# Fitting a helical minibinder to a bacterial β-sheet surface

How do you cover a patch of oily side chains when its rim is charged? That is the problem posed by this site on a bacterial cytoplasmic protein, where β-strands display valine, isoleucine and aromatic rings beside glutamate, aspartate and lysine.

The target, possibly one domain of a larger protein: MLSGYSFAQDAVKVDPKHYKVEFENDQVRVLRITYASGEQGVMHSHPEGVVIFLSDAIGKLTHPDGKTDTLDVKKGFVTWAPATTHQGENIGAKPFEVIQVEMKDK

The starting binder, 77 residues long: MKADFKQANAEQMLYILQALKKEPKEDQKIYVKAAIKLLKRLEKALKASPKSPEIKKRFKKAKRLRKVFKAVYKQLS

Backbone model:
């Protein structure tokens, strides 16, 4: 039973407007993530990785159970994201851009 | 497998550099240094956790990625 916990699919497949592949091999995938002001994305899953904010970002992350977290970070914020399923939204007045380096299980 | 690992790491380094190339070089260094620090903290936390196959696997992946970011930093320096 590989996917009993998540019905959300890969970010690039379900939300290609916001999640684009810069590079991929067996060990990592590098995504460029962009959201214009007011845009809401599609619920998706991704593995753990490093997240680099190339802009200020004010966002809302909605989890499958409906709970939300607010994102409010400055350009240059770098963090680790655990493997997760969520839906993103830019609730700020400016677009934001992120590089995410996903660690694959291969 | 060792040769495949080194080649994959070199590819990862080059594409991380490519992904950041539009940023000023000093900012690129700051982002990459921050990534190294956070991966060191993750590795330390995993090392302190009860041992399991999953924890060992996550530790290896984090260490591999930190080495890639260190190579990126060296290239920027």
């Amino acid at each position: 039973m590989l996917s009993g916990y998540s019905f959300a699919q890969d970010a690039v497949k379900v939300d290609p407007k916001h999640y684009k592949v810069e590079f991929e091999n067996d060990q990592v995938r590098v995504l460029r993530i962009t959201y214009a002001s007011g845009e809401q994305g599609v619920m998706h899953s991704h593995p753990e990785g490093v997240v680099i904010f190339l802009s200020d970002a004010i966002g809302k992350l909605t989890h499958p159970d409906g709970k939300t977290d607010t994102l409010d970070v400055k350009k240059g914020f770098v963090t680790w994201a655990p493997a997760t399923t969520h839906q993103g939204e830019n609730i700020g007045a400016k677009p934001f851009e992120v590089i995410q380096v996903e660690m694959k299980d291969k | 497998m060792k040769a495949d690992f080194k080649q994959a790491n070199a590819e990862q380094m080059l594409y991380i550099l490519q992904a950041l190339k539009k940023e000023p070089k000093e900012d690129q260094k700051i982002y990459v240094k921050a990534a190294i620090k956070l991966l060191k903290r993750l590795e330390k936390a995993l090392k302190a956790s009860p041992k399991s196959p999953e924890i060992k696997k996550r530790f290896k992946k984090a260490k591999r990625l930190r080495k890639v970011f260190k190579a990126v930093y060296k290239q920027l320096s």

Every structure and outcome here is computed, and none has been confirmed by experiment. Each trial mutates the template, meaning the best design so far, and mutations are carried forward only when they improve on it.

## Y31V/F69M

Grafting Y31V/F69M onto the template greatly loosens its predicted grip. Binder Val31 keeps tyrosine's contacts with target Ile52 and Gly76 but trades Leu54 for Val78, while Met69 loses phenylalanine's contact with target Val50. Thinner hydrophobic coverage is a plausible cause, though either mutation could be responsible.

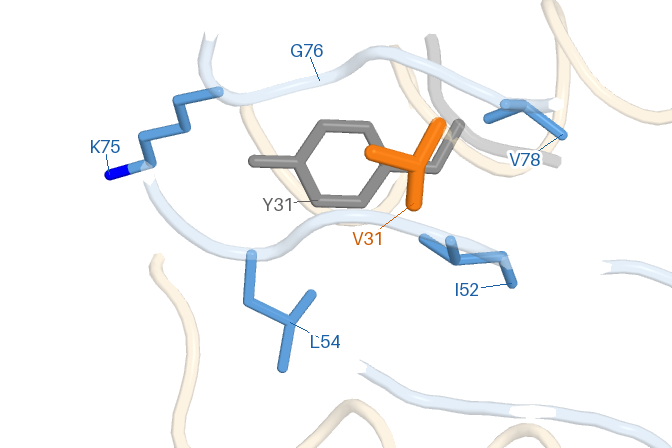
Y31V near target Ile52, Leu54, Gly76 and Val78, with the old side chain gray, the new one orange and target residues blue. Dashes in these pictures mark polar contacts in a single prediction; some don't hold up in repeat predictions, and the text doesn't count them.

## A8E/L42Y

For predicted binding, A8E/L42Y is harmful. Binder Glu8 hydrogen-bonds to target Gln27, which alanine only grazed. Tyr42 stays against target Trp80, as leucine did, and adds a hydrogen bond to Glu48. These new bonds may not repay the cost of taking polar groups out of water.

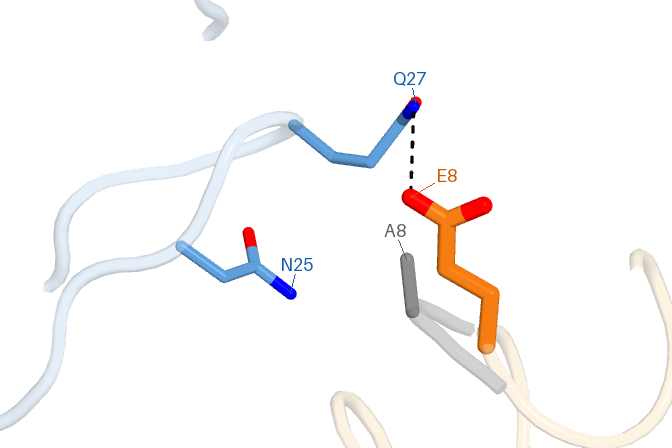
A8E beside target Asn25 and Gln27.

## E11K/E23K

If E11K/E23K is applied, binding is expected to fall sharply. Binder Lys11 largely loses glutamate's contact with target Phe23. Binder position 23 still touches target Leu54 but switches its salt bridge from Lys75 to Glu97, and binder Asp27 takes over the Lys75 pairing. These exchanges do not readily explain so large a loss.

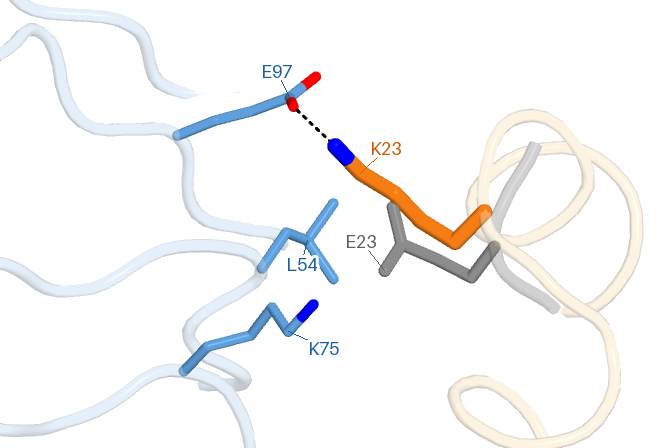
E23K with target Leu54, Lys75 and Glu97.

## K57A/F69A

Against the template, the K57A/F69A variant is predicted to bind far more weakly. Binder Lys57 had a hydrogen bond to the backbone of target Asp105, and Phe69 rested on target Val50. Neither alanine holds a lasting contact, so the third helix probably loses support at both positions.

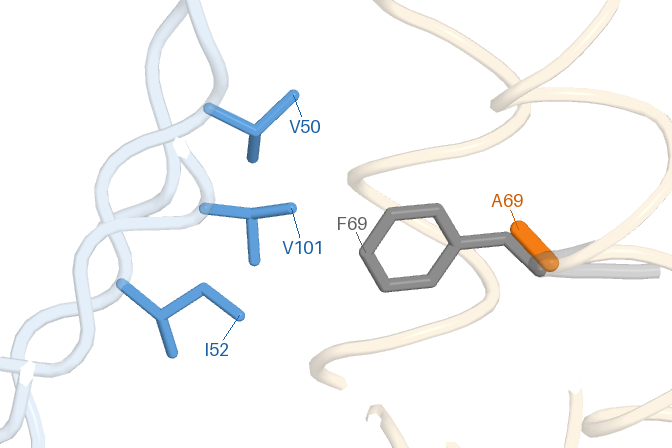
F69A facing target Val50, Ile52 and Val101.

## L39N

In this binder, L39N reduces predicted binding. Leucine sits against target Val50, whereas asparagine only skims Val50 and Trp80. The side chains are similar in size, so this lone mutation suggests that nonpolar character matters here: a valine offers an amide no side-chain partner for hydrogen bonding.

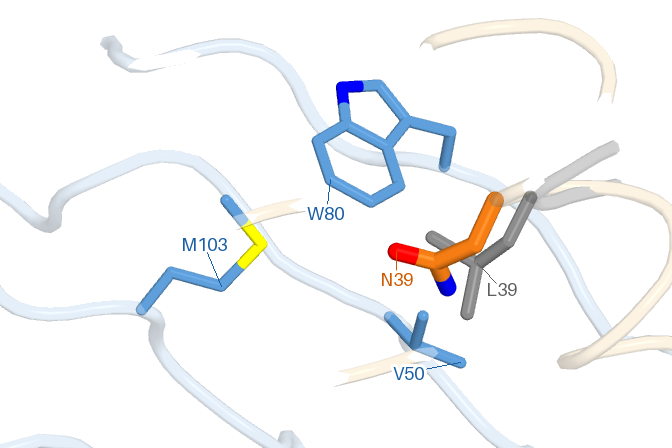
L39N near target Val50, Trp80 and Met103.

## R58F

Putting R58F into the template weakens its modelled hold considerably. Binder Arg58 forms a salt bridge with target Glu48. Phenylalanine lies against Glu48 and Trp80 but cannot balance the acid's charge, and the added aromatic contact appears a poor substitute.

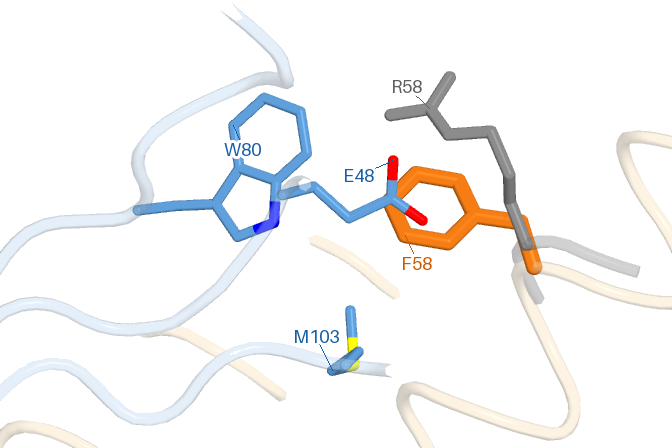
R58F with target Glu48, Trp80 and Met103.

## D27E/R64S

For computed binding, D27E/R64S is essentially inconsequential, and the template stays. Binder Glu27 just reaches target Lys75, where aspartate had no stable contact, and Ser64 gives up most of arginine's contact with target Gln27. Both positions seem peripheral, unless their effects cancel.

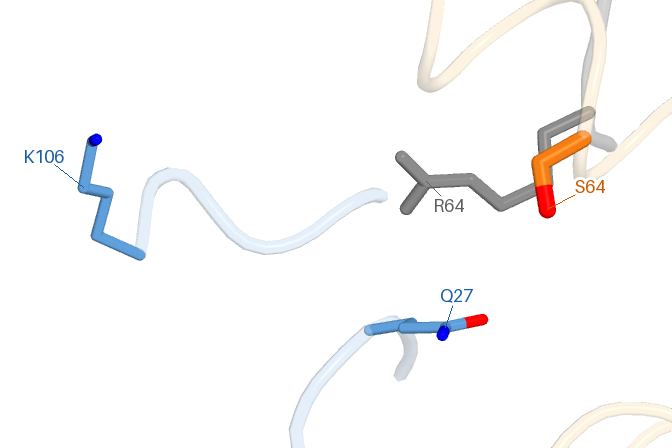
R64S near target Gln27 and Lys106.

## A19V/F69R

With A19V/F69R, predicted binding drops steeply. In the template, binder Ala19 nestles against target Ile99 and its backbone hydrogen-bonds to Arg32, while Phe69 covers target Val50. The variant cannot be placed reliably on the target, so crowding by valine or burial of arginine's charge remain guesses.

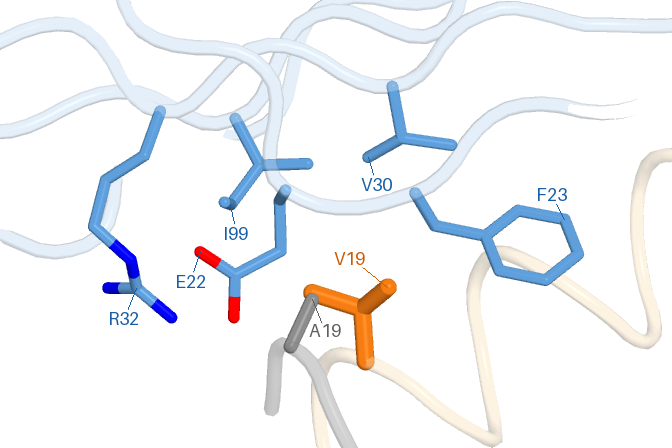
A19V with target Phe23, Val30, Arg32 and Ile99.

## A35W/L42D

Compared with the template, A35W/L42D is modelled as a much weaker binder. Binder Ala35 scarcely reaches the sheet, but tryptophan spreads over target Val50, Val51, Ile52, Val78, Ile99 and Val101 and hydrogen-bonds to the Val51 backbone. Meanwhile Asp42 nearly loses leucine's contact with target Trp80. That loss may dominate, or the tryptophan may be too bulky despite its many neighbours.

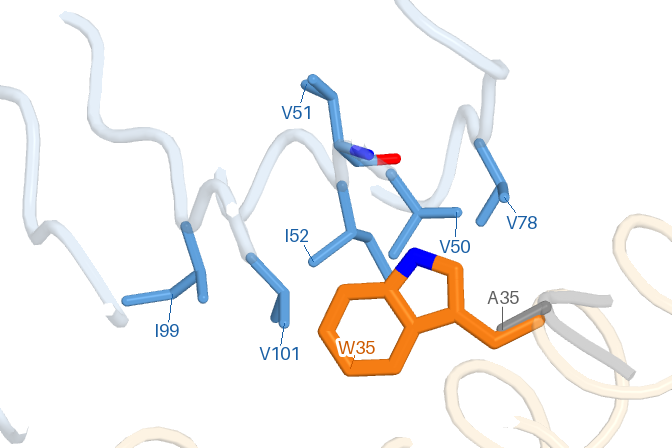
A35W among target Val50, Val51, Ile52, Val78, Ile99 and Val101.

## L42Y/R64D

L42Y/R64D lowers the binder's predicted affinity. Tyr42 again keeps the contact with target Trp80 and adds a hydrogen bond to Glu48, while Asp64 loses arginine's contact with target Gln27. Both pairs containing L42Y fare worse, which casts suspicion on the tyrosine without isolating it.

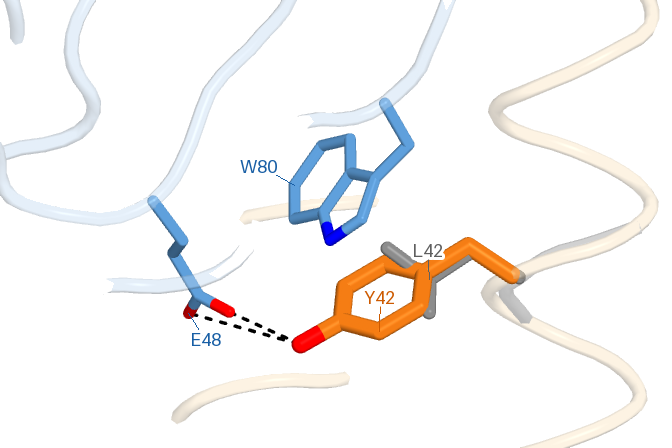
L42Y beside target Glu48 and Trp80.

## Y31M/K57F

Adding Y31M/K57F improves the predicted grip, and this variant becomes the template. Binder Met31 keeps tyrosine's contacts with target Ile52, Leu54 and Gly76 and also reaches Lys75 and Val78. Phe57 gives up lysine's hydrogen bond but lies along target Asp105 and Lys106. Flexible methionine may follow the sheet better than a rigid ring, though the credit could equally belong to Phe57.

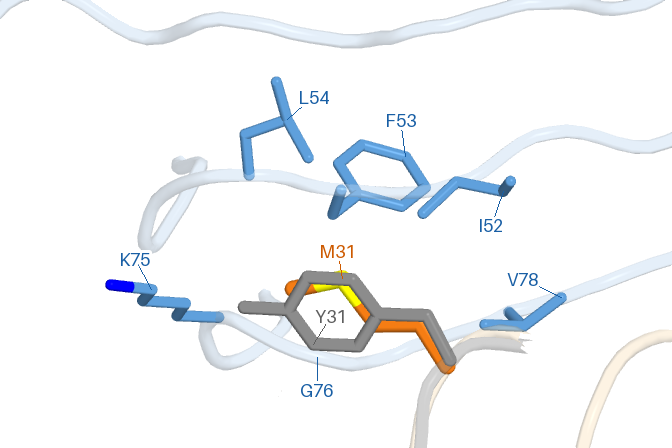
Y31M against target Ile52, Leu54, Lys75, Gly76 and Val78.

## A19M/L20V

A19M/L20V is very damaging to predicted binding. In the template, binder Ala19 sits by target Arg32 and Ile99, and Leu20 brushes target Ile52, Leu54 and Ile99. No trustworthy arrangement emerges for the variant. Both enlargements of Ala19 end this way, hinting at a tight space, although each comes with another mutation.

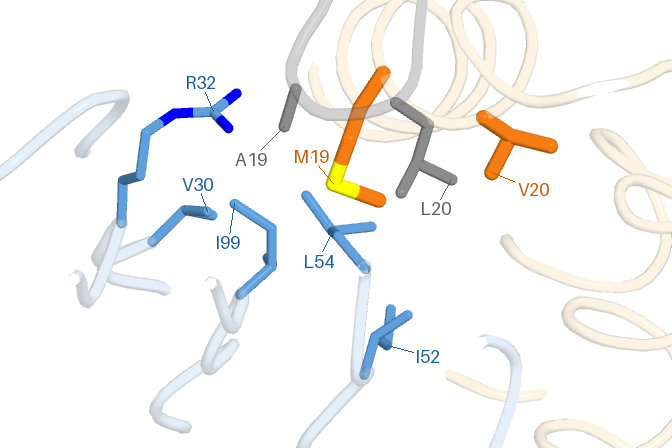
A19M/L20V with target Val30, Arg32, Ile52, Leu54 and Ile99.

## A3K/Q12V

If A3K/Q12V is applied, expected binding stays about flat, so neither mutation is kept. Binder position 3 makes no lasting contact either way. Val12 retains glutamine's contact with target Val28 but loses its hydrogen bond to Gln27. New hydrogen bonds from other binder residues to target Asn25 and Gln27 may compensate.

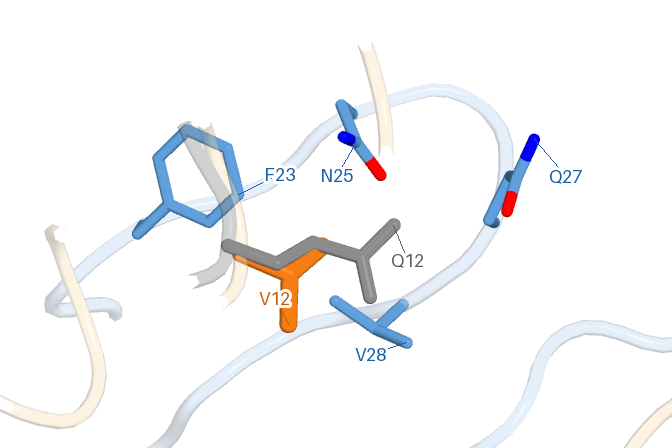
Q12V near target Phe23, Asn25, Gln27 and Val28.

## Y15L/F57M

Next to the template, the Y15L/F57M variant is predicted to bind more weakly. Binder Leu15 touches target Phe23, as tyrosine did, while Met57 loses target Lys106 and only grazes Asp105. A broad aromatic face may be useful at either position.

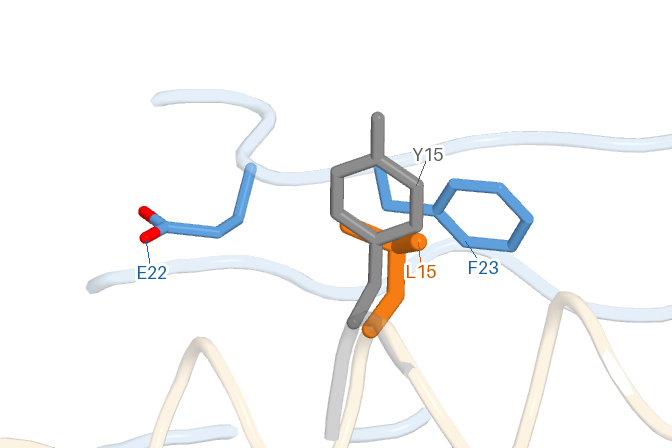
Y15L beside target Glu22 and Phe23.

## L20F/M31R

In this binder, L20F/M31R cuts computed binding severely. Phe20 meets target Ile52 and Leu54 more fully than leucine did, but Arg31 loses methionine's contacts with target Leu54 and Lys75. Binder Asp27 also loses its salt bridge to Lys75. Arginine's charge probably sits badly among hydrophobic residues and beside a lysine, though Phe20 may contribute.

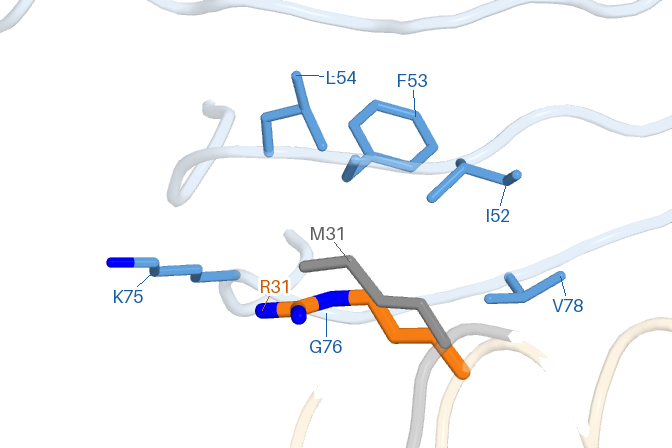
M31R with target Ile52, Leu54, Lys75, Gly76 and Val78.

## A34G

Grafting A34G onto the template leaves its predicted grip about the same, and alanine stays. Losing the methyl group removes most of this binder position's contact with target Val78, so that contact seems to contribute little.

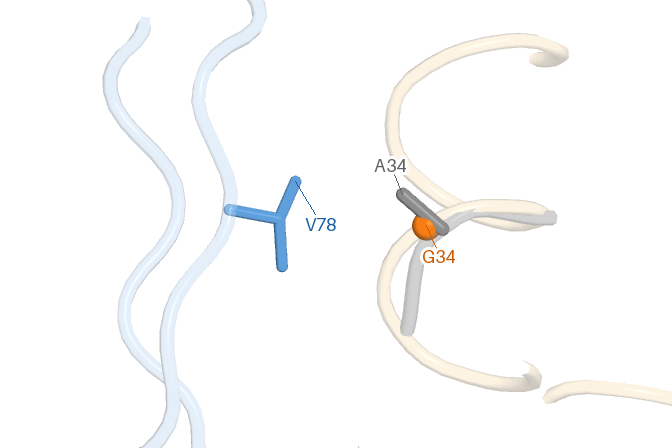
A34G next to target Val78.

## L38V

For predicted binding, L38V is beneficial, and it is kept. Binder Val38 touches target Val78, Thr79 and Trp80, just as leucine did. The unchanged partners do not explain the gain, though a shorter side chain might let the helix settle more comfortably.

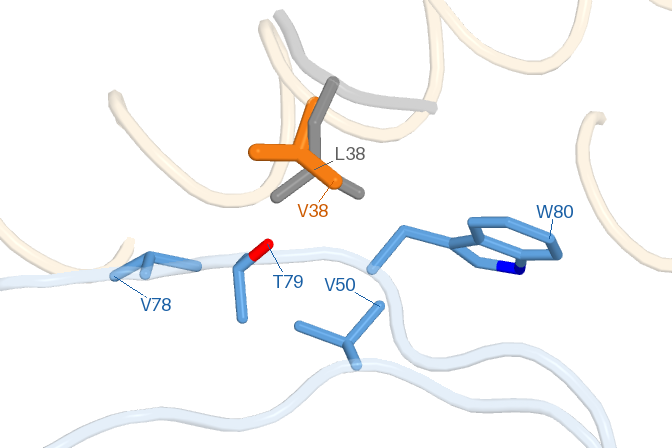
L38V with target Val50, Val78, Thr79 and Trp80.

## What this target wants from a binder

The best design overall carries Y31M/L38V/K57F and is predicted to bind better than the start, with a confidently modelled interface.

Its sequence: MKADFKQANAEQMLYILQALKKEPKEDQKIMVKAAIKVLKRLEKALKASPKSPEIKFRFKKAKRLRKVFKAVYKQLS

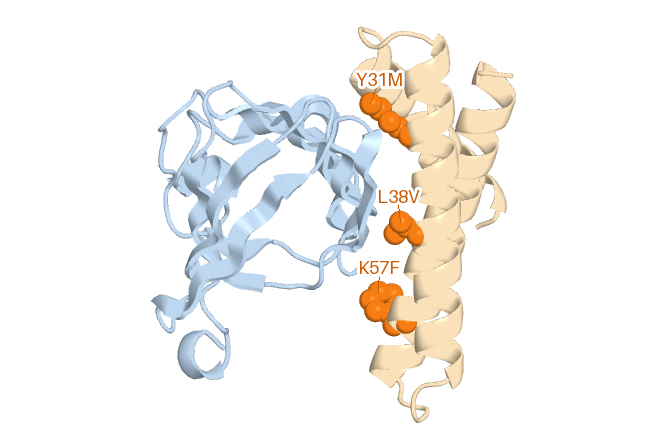
The final complex, with the target pale blue, the binder pale orange and the Y31M/L38V/K57F side chains as orange spheres.

The predictions favor medium-sized nonpolar side chains along the binder's second helix: Met31 over target Ile52 and Leu54, Val38 over Val78 through Trp80, Leu39 on Val50 and Leu42 on Trp80. Single mutations support the choices at 38 and 39. Paired mutations suggest, less firmly, keeping binder Ala19 small beside target Arg32 and Ile99, and keeping rings at binder Phe69, over target Val50 and Ile52, and Phe57, along target Asp105 and Lys106. Binder Tyr15 may play a similar part against target Phe23.

At the rim, the predictions favor a positive partner for target Glu48, supplied by binder Arg58, while binder positions 3, 12, 27, 34 and 64 tolerate at least some change. They discourage polar or charged groups over the hydrophobic strands, and extra bulk or hydrogen bonds gained at the expense of an existing nonpolar fit or the Arg58 salt bridge.